Substitutions in a nanobody against a bacterial dehydratase

The target is a putative bacterial pterin-4-alpha-carbinolamine dehydratase.

Target sequence: MSKLSESEVAELLTALTDWELDPESGAIVRHLEFPTFADAIQFVNRVAQDADDHDHHPDIDIRYRRLKVALISHDVGGLTKRDSRMARLIDEQVRRSGM

Starting nanobody, numbered sequentially like the target: QVQLQESGGGLVQAGGSLRLSCAASGSTSSVGDMGWYRQAPGKEREQVAGIDLDGRTKYADSVKGRFTISRDNDTVYLQMNSLKPEDTAVYYCAAEDLFSPDVSDDYAYWGQGTQVTVSS

A model of the two together, with the target as the first chain:
């Protein structure tokens, strides 16, 4: 899977407006907050299923009701189309959560 | 924007072979899964074959064992062997838009199509 160019990353970020680039890591990141801790955990479980189905897993930091979800393709040291797909699937899980 | 351009169609005798190609151009970072569809006159469009980003394939029962889909990045191919008159149709290349907010399996990008005619 080929690493996205800088211009392709810019296109990705224009399309996936809820995601931002972390310039230190090169990952794309989305911050989320849920009404309850249980809601946050349920969301994580739905994302985990999508990640296993596509064999591509985000980094997830859970602080009570707040999540930081990060995507990067560690094998290429940058972003790939797998990150774009997972970001879109995560956005759909957010939509399904009523957020 | 992404443009898809098919090539390789034409007239062939039953039992013959054709190889279709489809090249994506433009903003190809948005191109995800790709596939081939066909539509014969008076019939509904049907998926012939699909291929995902990891190279996993699927086929319509009517072409299994005769057609092979493959891809090289954002170029997709359909090798069609043992062609039958029933395979006569316009063949369309289609591709997923990875940036679409709609996560359905519907393909967003479509080529103009290439005619395949199989004579008996």
């Amino acid at each position: 899977m080929s690493k996205l160019s800088e211009s392709e990353v810019a296109e990705l970020l224009t399309a996936l407006t809820d995601w931002e680039l972390d310039p230190e890591s090169g990952a794309i990141v989305r911050h989320l907050e849920f009404p309850t801790f249980a809601d946050a955990i349920q969301f994580v479980n739905r994302v985990a299923q999508d990640a296993d189905d596509h064999d591509h897993h985000p980094d997830i930091d859970i602080r009570y009701r707040r999540l930081k979800v990060a995507l990067i393709s560690h094998d290429v040291g940058g972003l790939t189309k797998r990150d774009s797909r997972m970001a879109r699937l995560i956005d759909e899980q957010v939509r399904r959560s009523g957020m | 924007q992404v443009q898809l351009q098919e090539s390789g169609g034409g007239l062939v005798q039953a039992g013959g072979s054709l190889r279709l190609s489809c090249a994506a151009s433009g903003s190809t970072s948005s191109v995800g899964d790709m596939g081939w569809y066909r539509q014969a006159p008076g019939k509904e469009r049907e998926q012939v074959a699909g291929i995902d980003l990891d190279g996993r394939t699927k086929y319509a029962d009517s072409v299994k064992g005769r057609f092979t889909i493959s891809r090289d990045n954002d170029t997709v191919y359909l090798q069609m062997n043992s062609l039958k008159p029933e395979d006569t149709a316009v063949y369309y290349c289609a591709a997923e838009d990875l940036f679409s907010p709609d996560v359905s399996d519907d393909y967003a990008y479509w080529g103009q199509g290439t005619q395949v005619t199989v004579s008996s």

Nothing here is measured in a lab: every structure and every effect is a computed prediction.

1. Problem: What does F99M in CDR3 do to the starting design, the first parent? Solution: The predicted effect is negative, so the parent stays. F99 rests against target E11, L12 and A15, while methionine reaches only the last two. A flexible chain probably covers this helical surface less well than a ring.

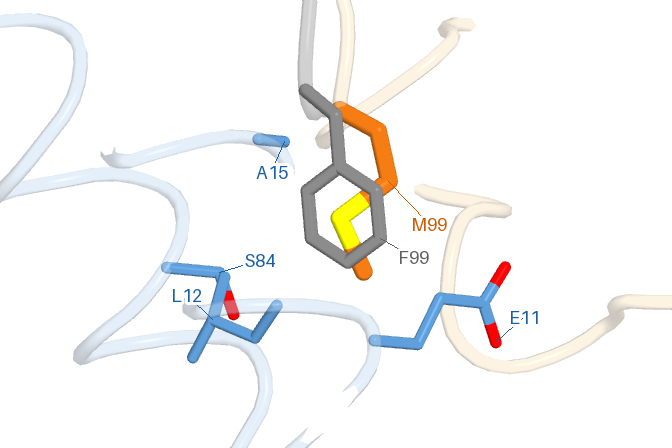
F99M near target E11, L12 and A15, with the old side chain gray, the new one orange and target residues blue. Throughout, dashed lines are the polar contacts of just the one model drawn; the text goes by what most predictions agree on, which may be fewer bonds.

2. Problem: How does S29G+L53I, in CDR1 and CDR2, compare? Solution: It comes out ahead in the prediction and becomes the parent. S29 touches target E8 and hydrogen-bonds to E11; glycine instead bonds to E8 through its backbone. I53 keeps leucine's packing against target K81 and R85 and adds R82. Target R85 also trades its salt bridges to binder D33 and E96 for one to D54. Neither substitution can be credited alone.

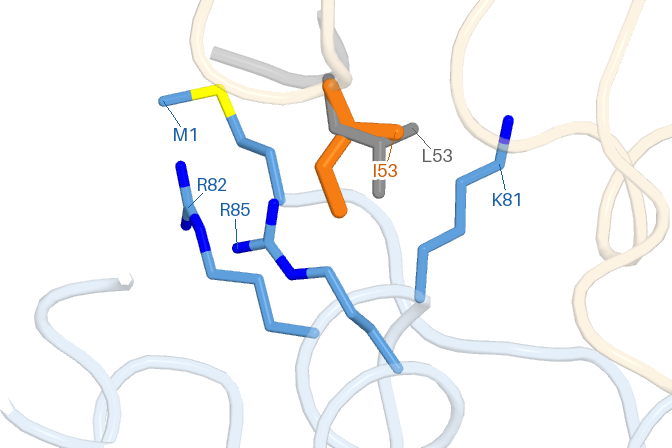
L53I beside target M1, K81, R82 and R85.

3. Problem: What follows from G29N+L98W, in CDR1 and CDR3? Solution: The modelled interaction gets much weaker, and the parent stays. The candidate has no reliable placement. In the parent, L98 lies against target K81 and R85, with its backbone bonded to S84. Tryptophan may crowd that spot, though replacing G29 could also be responsible.

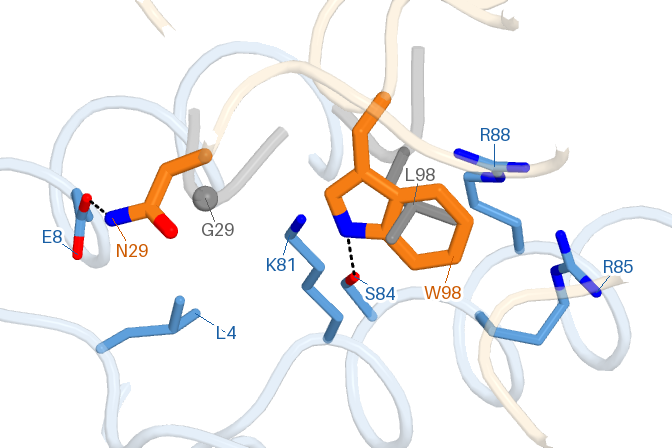
L98W and G29N with target E8, K81, S84 and R85.

4. Problem: How does S27E+D54Q+E96W, spanning all three CDRs, fare? Solution: It is predicted to impair binding severely and is dropped. No trustworthy pose emerges. Glutamate replaces a serine bonded to target E11, potentially setting acid against acid. The other substitutions remove the charges that pair D54 with target R82 and R85, and E96 with target R88. Any of these could contribute.

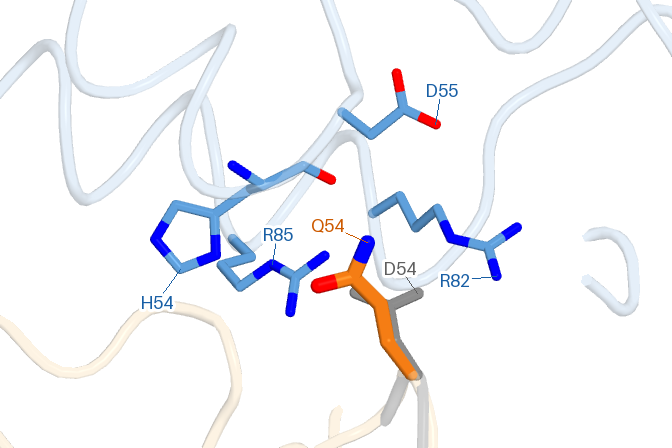
D54Q laid onto the parent's pose, near target R82 and R85.

5. Problem: What is the effect of D97G+F99W in CDR3? Solution: The candidate falls far behind in the prediction and is discarded. G97 preserves the backbone bond to target R88. The parent's F99 contacts target L4, E8, E11 and L12, whereas tryptophan gives up L4 and E8 for A15. Target R85 leaves binder I53 and D54 and returns to D33 and E96. A larger ring or a looser backbone might explain the shift.

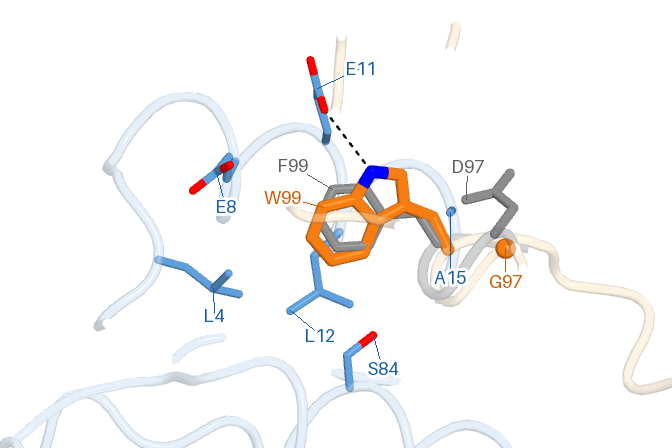
F99W and D97G with target L4, E8, E11, L12 and A15.

6. Problem: What about F99N alone? Solution: The modelled interaction gets weaker, so F99 stays. Asparagine loses phenylalanine's contacts with target L4, E8, E11 and L12, touching only A15, and binder D54 loses target R85. A small polar group seems a poor cover for this partly hydrophobic patch.

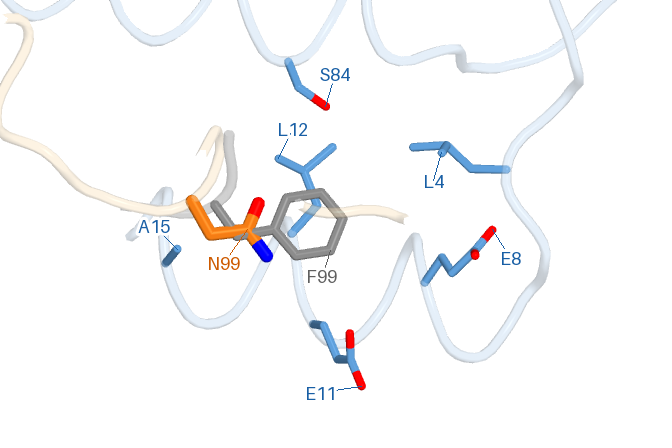
F99N beside target L4, E8, E11, L12 and A15.

7. Problem: How does G29Y in CDR1 perform? Solution: The predicted effect is strongly negative, and G29 is retained. Tyrosine replaces the backbone bond to target E8 with packing there and a hydrogen bond to E11. However, binder F99 loses E8, and D97 and P101 lose backbone bonds to target R88 and R95. The added bulk may displace CDR3.

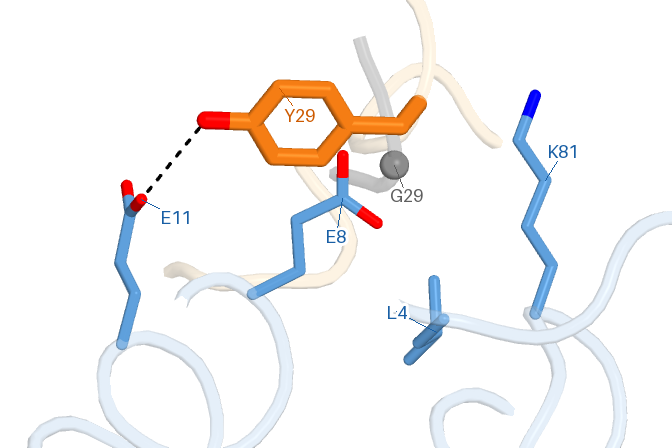
G29Y near target L4, E8 and E11.

8. Problem: Where does G29N+D97L+P101I, in CDR1 and CDR3, land? Solution: It comes out far behind in the prediction, leaving the parent in place. N29 touches and hydrogen-bonds to target E8, and L97 keeps the backbone bond to target R88. I101 exchanges proline's backbone bond to target R95 for contact with A15, while binder I53 and D54 lose target R85. The blame cannot be divided among the substitutions.

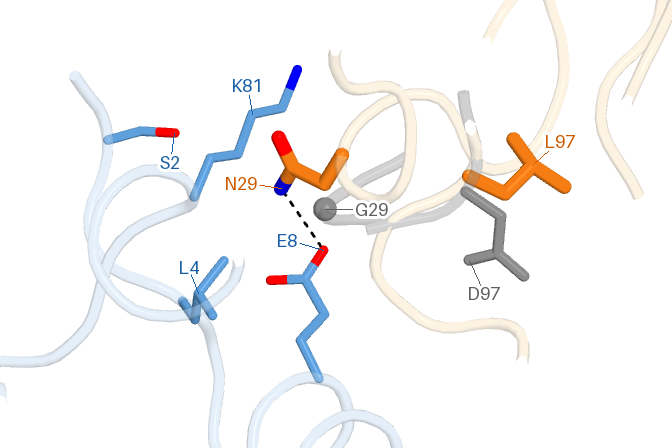
G29N and D97L with target L4, E8 and K81.

9. Problem: What does V103L in CDR3 change? Solution: The predicted effect is neutral, and the parent stays. Both side chains lie against target R88 and E92, and leucine also reaches L89. There appears to be room for the extra carbon but little reward.

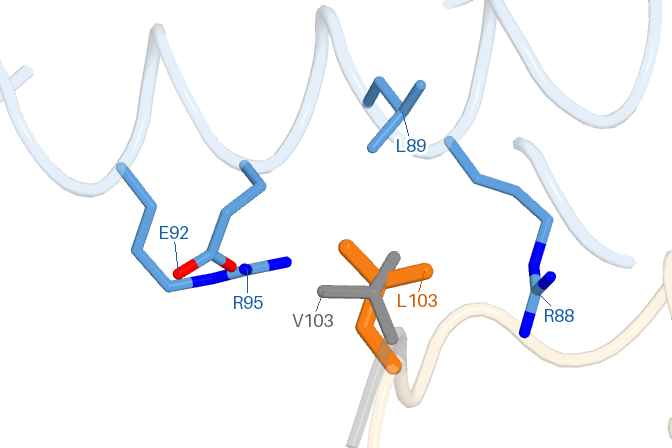
V103L beside target R88, L89 and E92.

10. Problem: What happens with D54Y+D97K, in CDR2 and CDR3? Solution: The modelled interaction gets far weaker, and neither is kept. The candidate's position is uncertain. Tyrosine cannot reproduce D54's salt bridges to target R82 and R85, and lysine reverses the charge of a residue whose backbone binds target R88. Both plausibly suit this basic surface poorly.

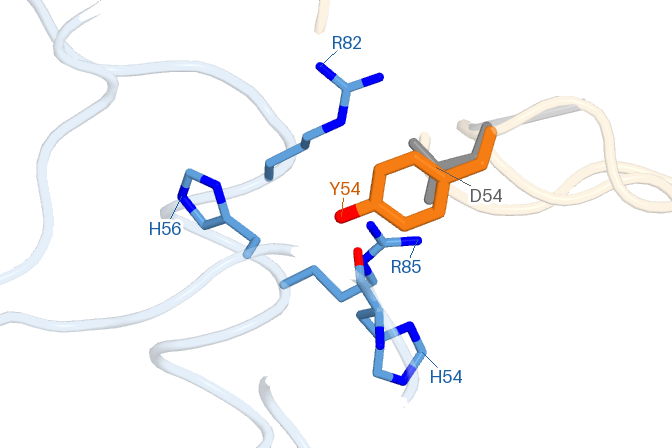
D54Y superimposed on the parent's pose, near target R82 and R85.

11. Problem: How does G29L in CDR1 compare? Solution: It is predicted to impair binding greatly, so glycine remains. Leucine nestles against target L4, E8 and E11 in place of the backbone bond to E8, while binder I53 and D54 lose target R85. Together with tyrosine, this suggests that a bulky residue here disturbs the wider fit despite adding local contacts.

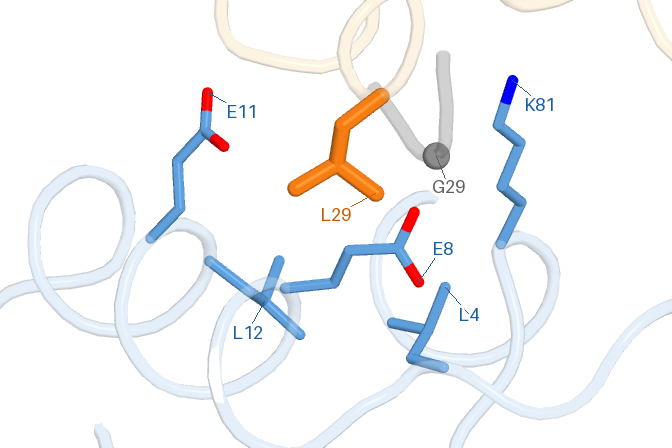
G29L beside target L4, E8 and E11.

12. Problem: What comes of S100Y in CDR3? Solution: The predicted effect is sharply negative, and serine stays. Tyrosine meets target A15 but forfeits the backbone bond to R88. Binder D97 and L98 lose their backbone bonds to target R88 and S84, and F99 loses target L4. Accommodating the ring probably moves the loop.

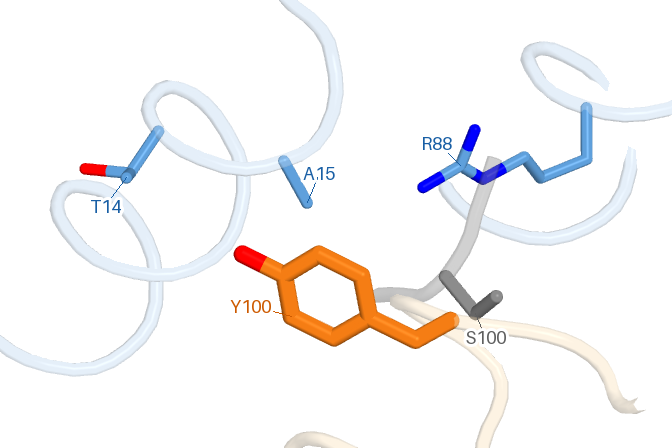
S100Y with target T14, A15 and R88.

13. Problem: What does D102R in CDR3 do? Solution: It is predicted to improve binding and becomes the parent. Arginine keeps aspartate's backbone bond to target R88, forms a salt bridge with E92 and lies against R95 despite their like charges. Binder V103 gains a backbone bond to target E92. A long, positive side chain seems to suit this end of the helix.

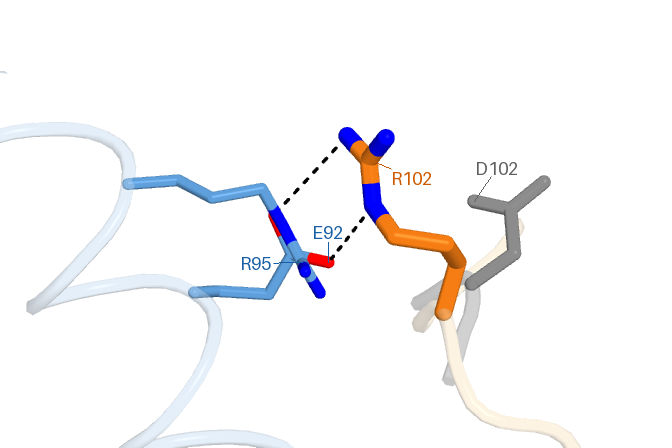
D102R near target E92 and R95.

14. Problem: How does V31A+I53V+L98A, one in each CDR, fare? Solution: The candidate comes out far behind in the prediction and is set aside. It has no dependable pose. In the parent, V31's backbone binds target K81, I53 touches target M1, K81, R82 and R85, and L98 covers K81 and R85. Shrinking all three probably removes packing around these long basic side chains.

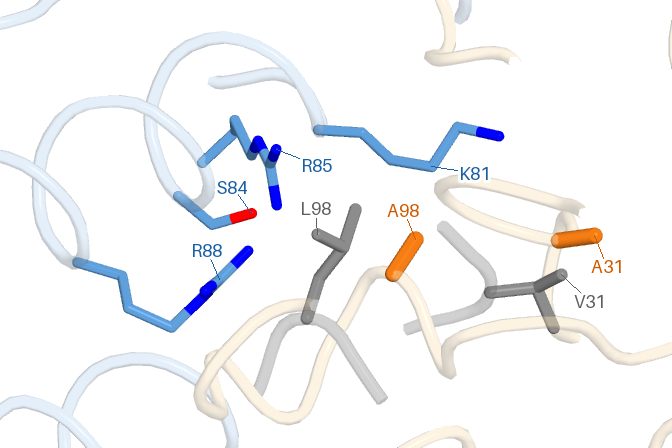
L98A and V31A with target K81, S84, R85 and R88.

15. Problem: What is the result of T28Q+L98N, in CDR1 and CDR3? Solution: The modelled interaction gets much weaker, and the parent stays. T28's backbone binds target K81, but Q28 only grazes E8 and K81. N98 still touches target R85, and trades packing on K81 for hydrogen bonds to K81's backbone, S84 and R88. These bonds may not repay the burial of a polar group, though T28Q could equally explain the loss.

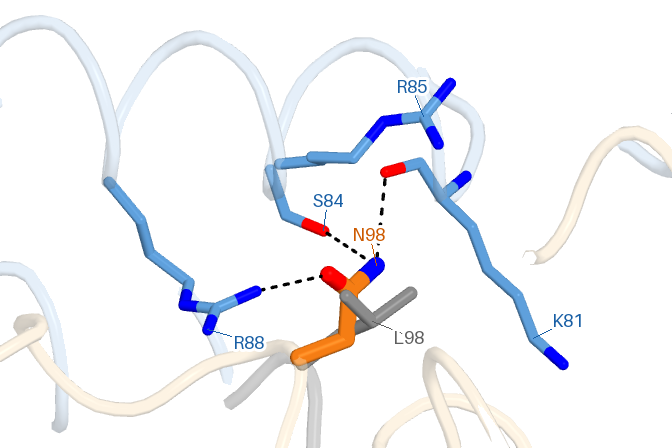
L98N among target K81, S84, R85 and R88.

16. Problem: What about S30R+R56Y+Y107L, across the three CDRs? Solution: The predicted effect is positive, and all three are kept. Unlike serine, R30 engages the target, forming a salt bridge with E11. Y56 makes no lasting contact, giving up arginine's bond to the backbone of target D53 but also removing a positive charge near target R85. Position 107 has no stable contact either way. Better charge matching is a plausible reason, but no substitution is tested alone.

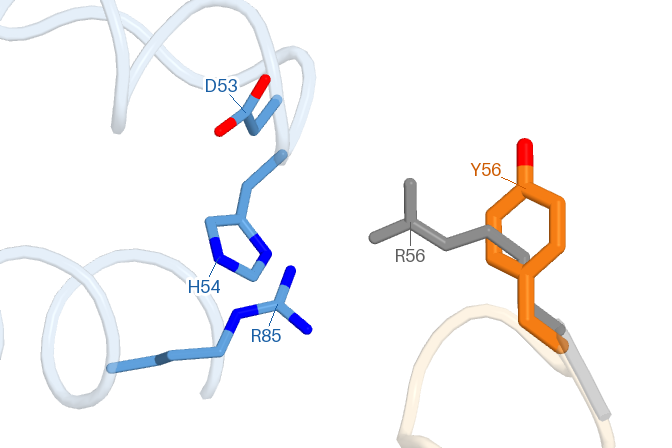
R56Y near target D53, H54 and R85.

The best design carries S29G+S30R+L53I+R56Y+D102R+Y107L and comes out far ahead of the start in the prediction, with a confidently modelled interface. Its R102 still contacts target R88 and R95, although the salt bridge to E92 no longer appears.

Final sequence: QVQLQESGGGLVQAGGSLRLSCAASGSTGRVGDMGWYRQAPGKEREQVAGIDIDGYTKYADSVKGRFTISRDNDTVYLQMNSLKPEDTAVYYCAAEDLFSPRVSDDLAYWGQGTQVTVSS

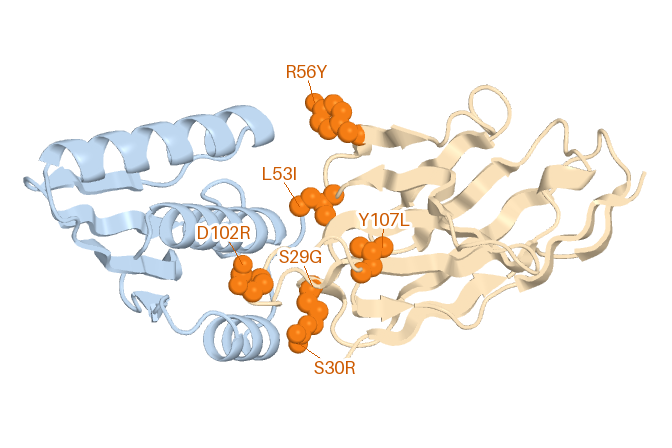
The whole final complex, with the target pale blue, the binder pale orange and side chains that differ from the start as orange spheres.

Against the target's basic helix, the predictions favor a mix of acids and aliphatic side chains. Binder D54 pairs with target R82 and R85, framework D74 with K81, and E96 with R88, while binder I53 and L98 cover K81 and R85. Backbone bonds run from binder T28 and V31 to target K81, and from CDR3 to target S84, R88, E92 and R95. Near target E92, the predictions favor arginine at binder position 102 and accept valine or leucine at 103.

Against the target's N-terminal region, they favor phenylalanine at binder position 99 and glycine at 29, with binder S27 and R30 meeting target E11. They disfavor bulk at binder positions 29 and 100, and methionine or asparagine at 99. Candidates that remove the acids at 54, 96 or 97, or replace L98, are also predicted to bind much more weakly, though those substitutions appear only in combinations.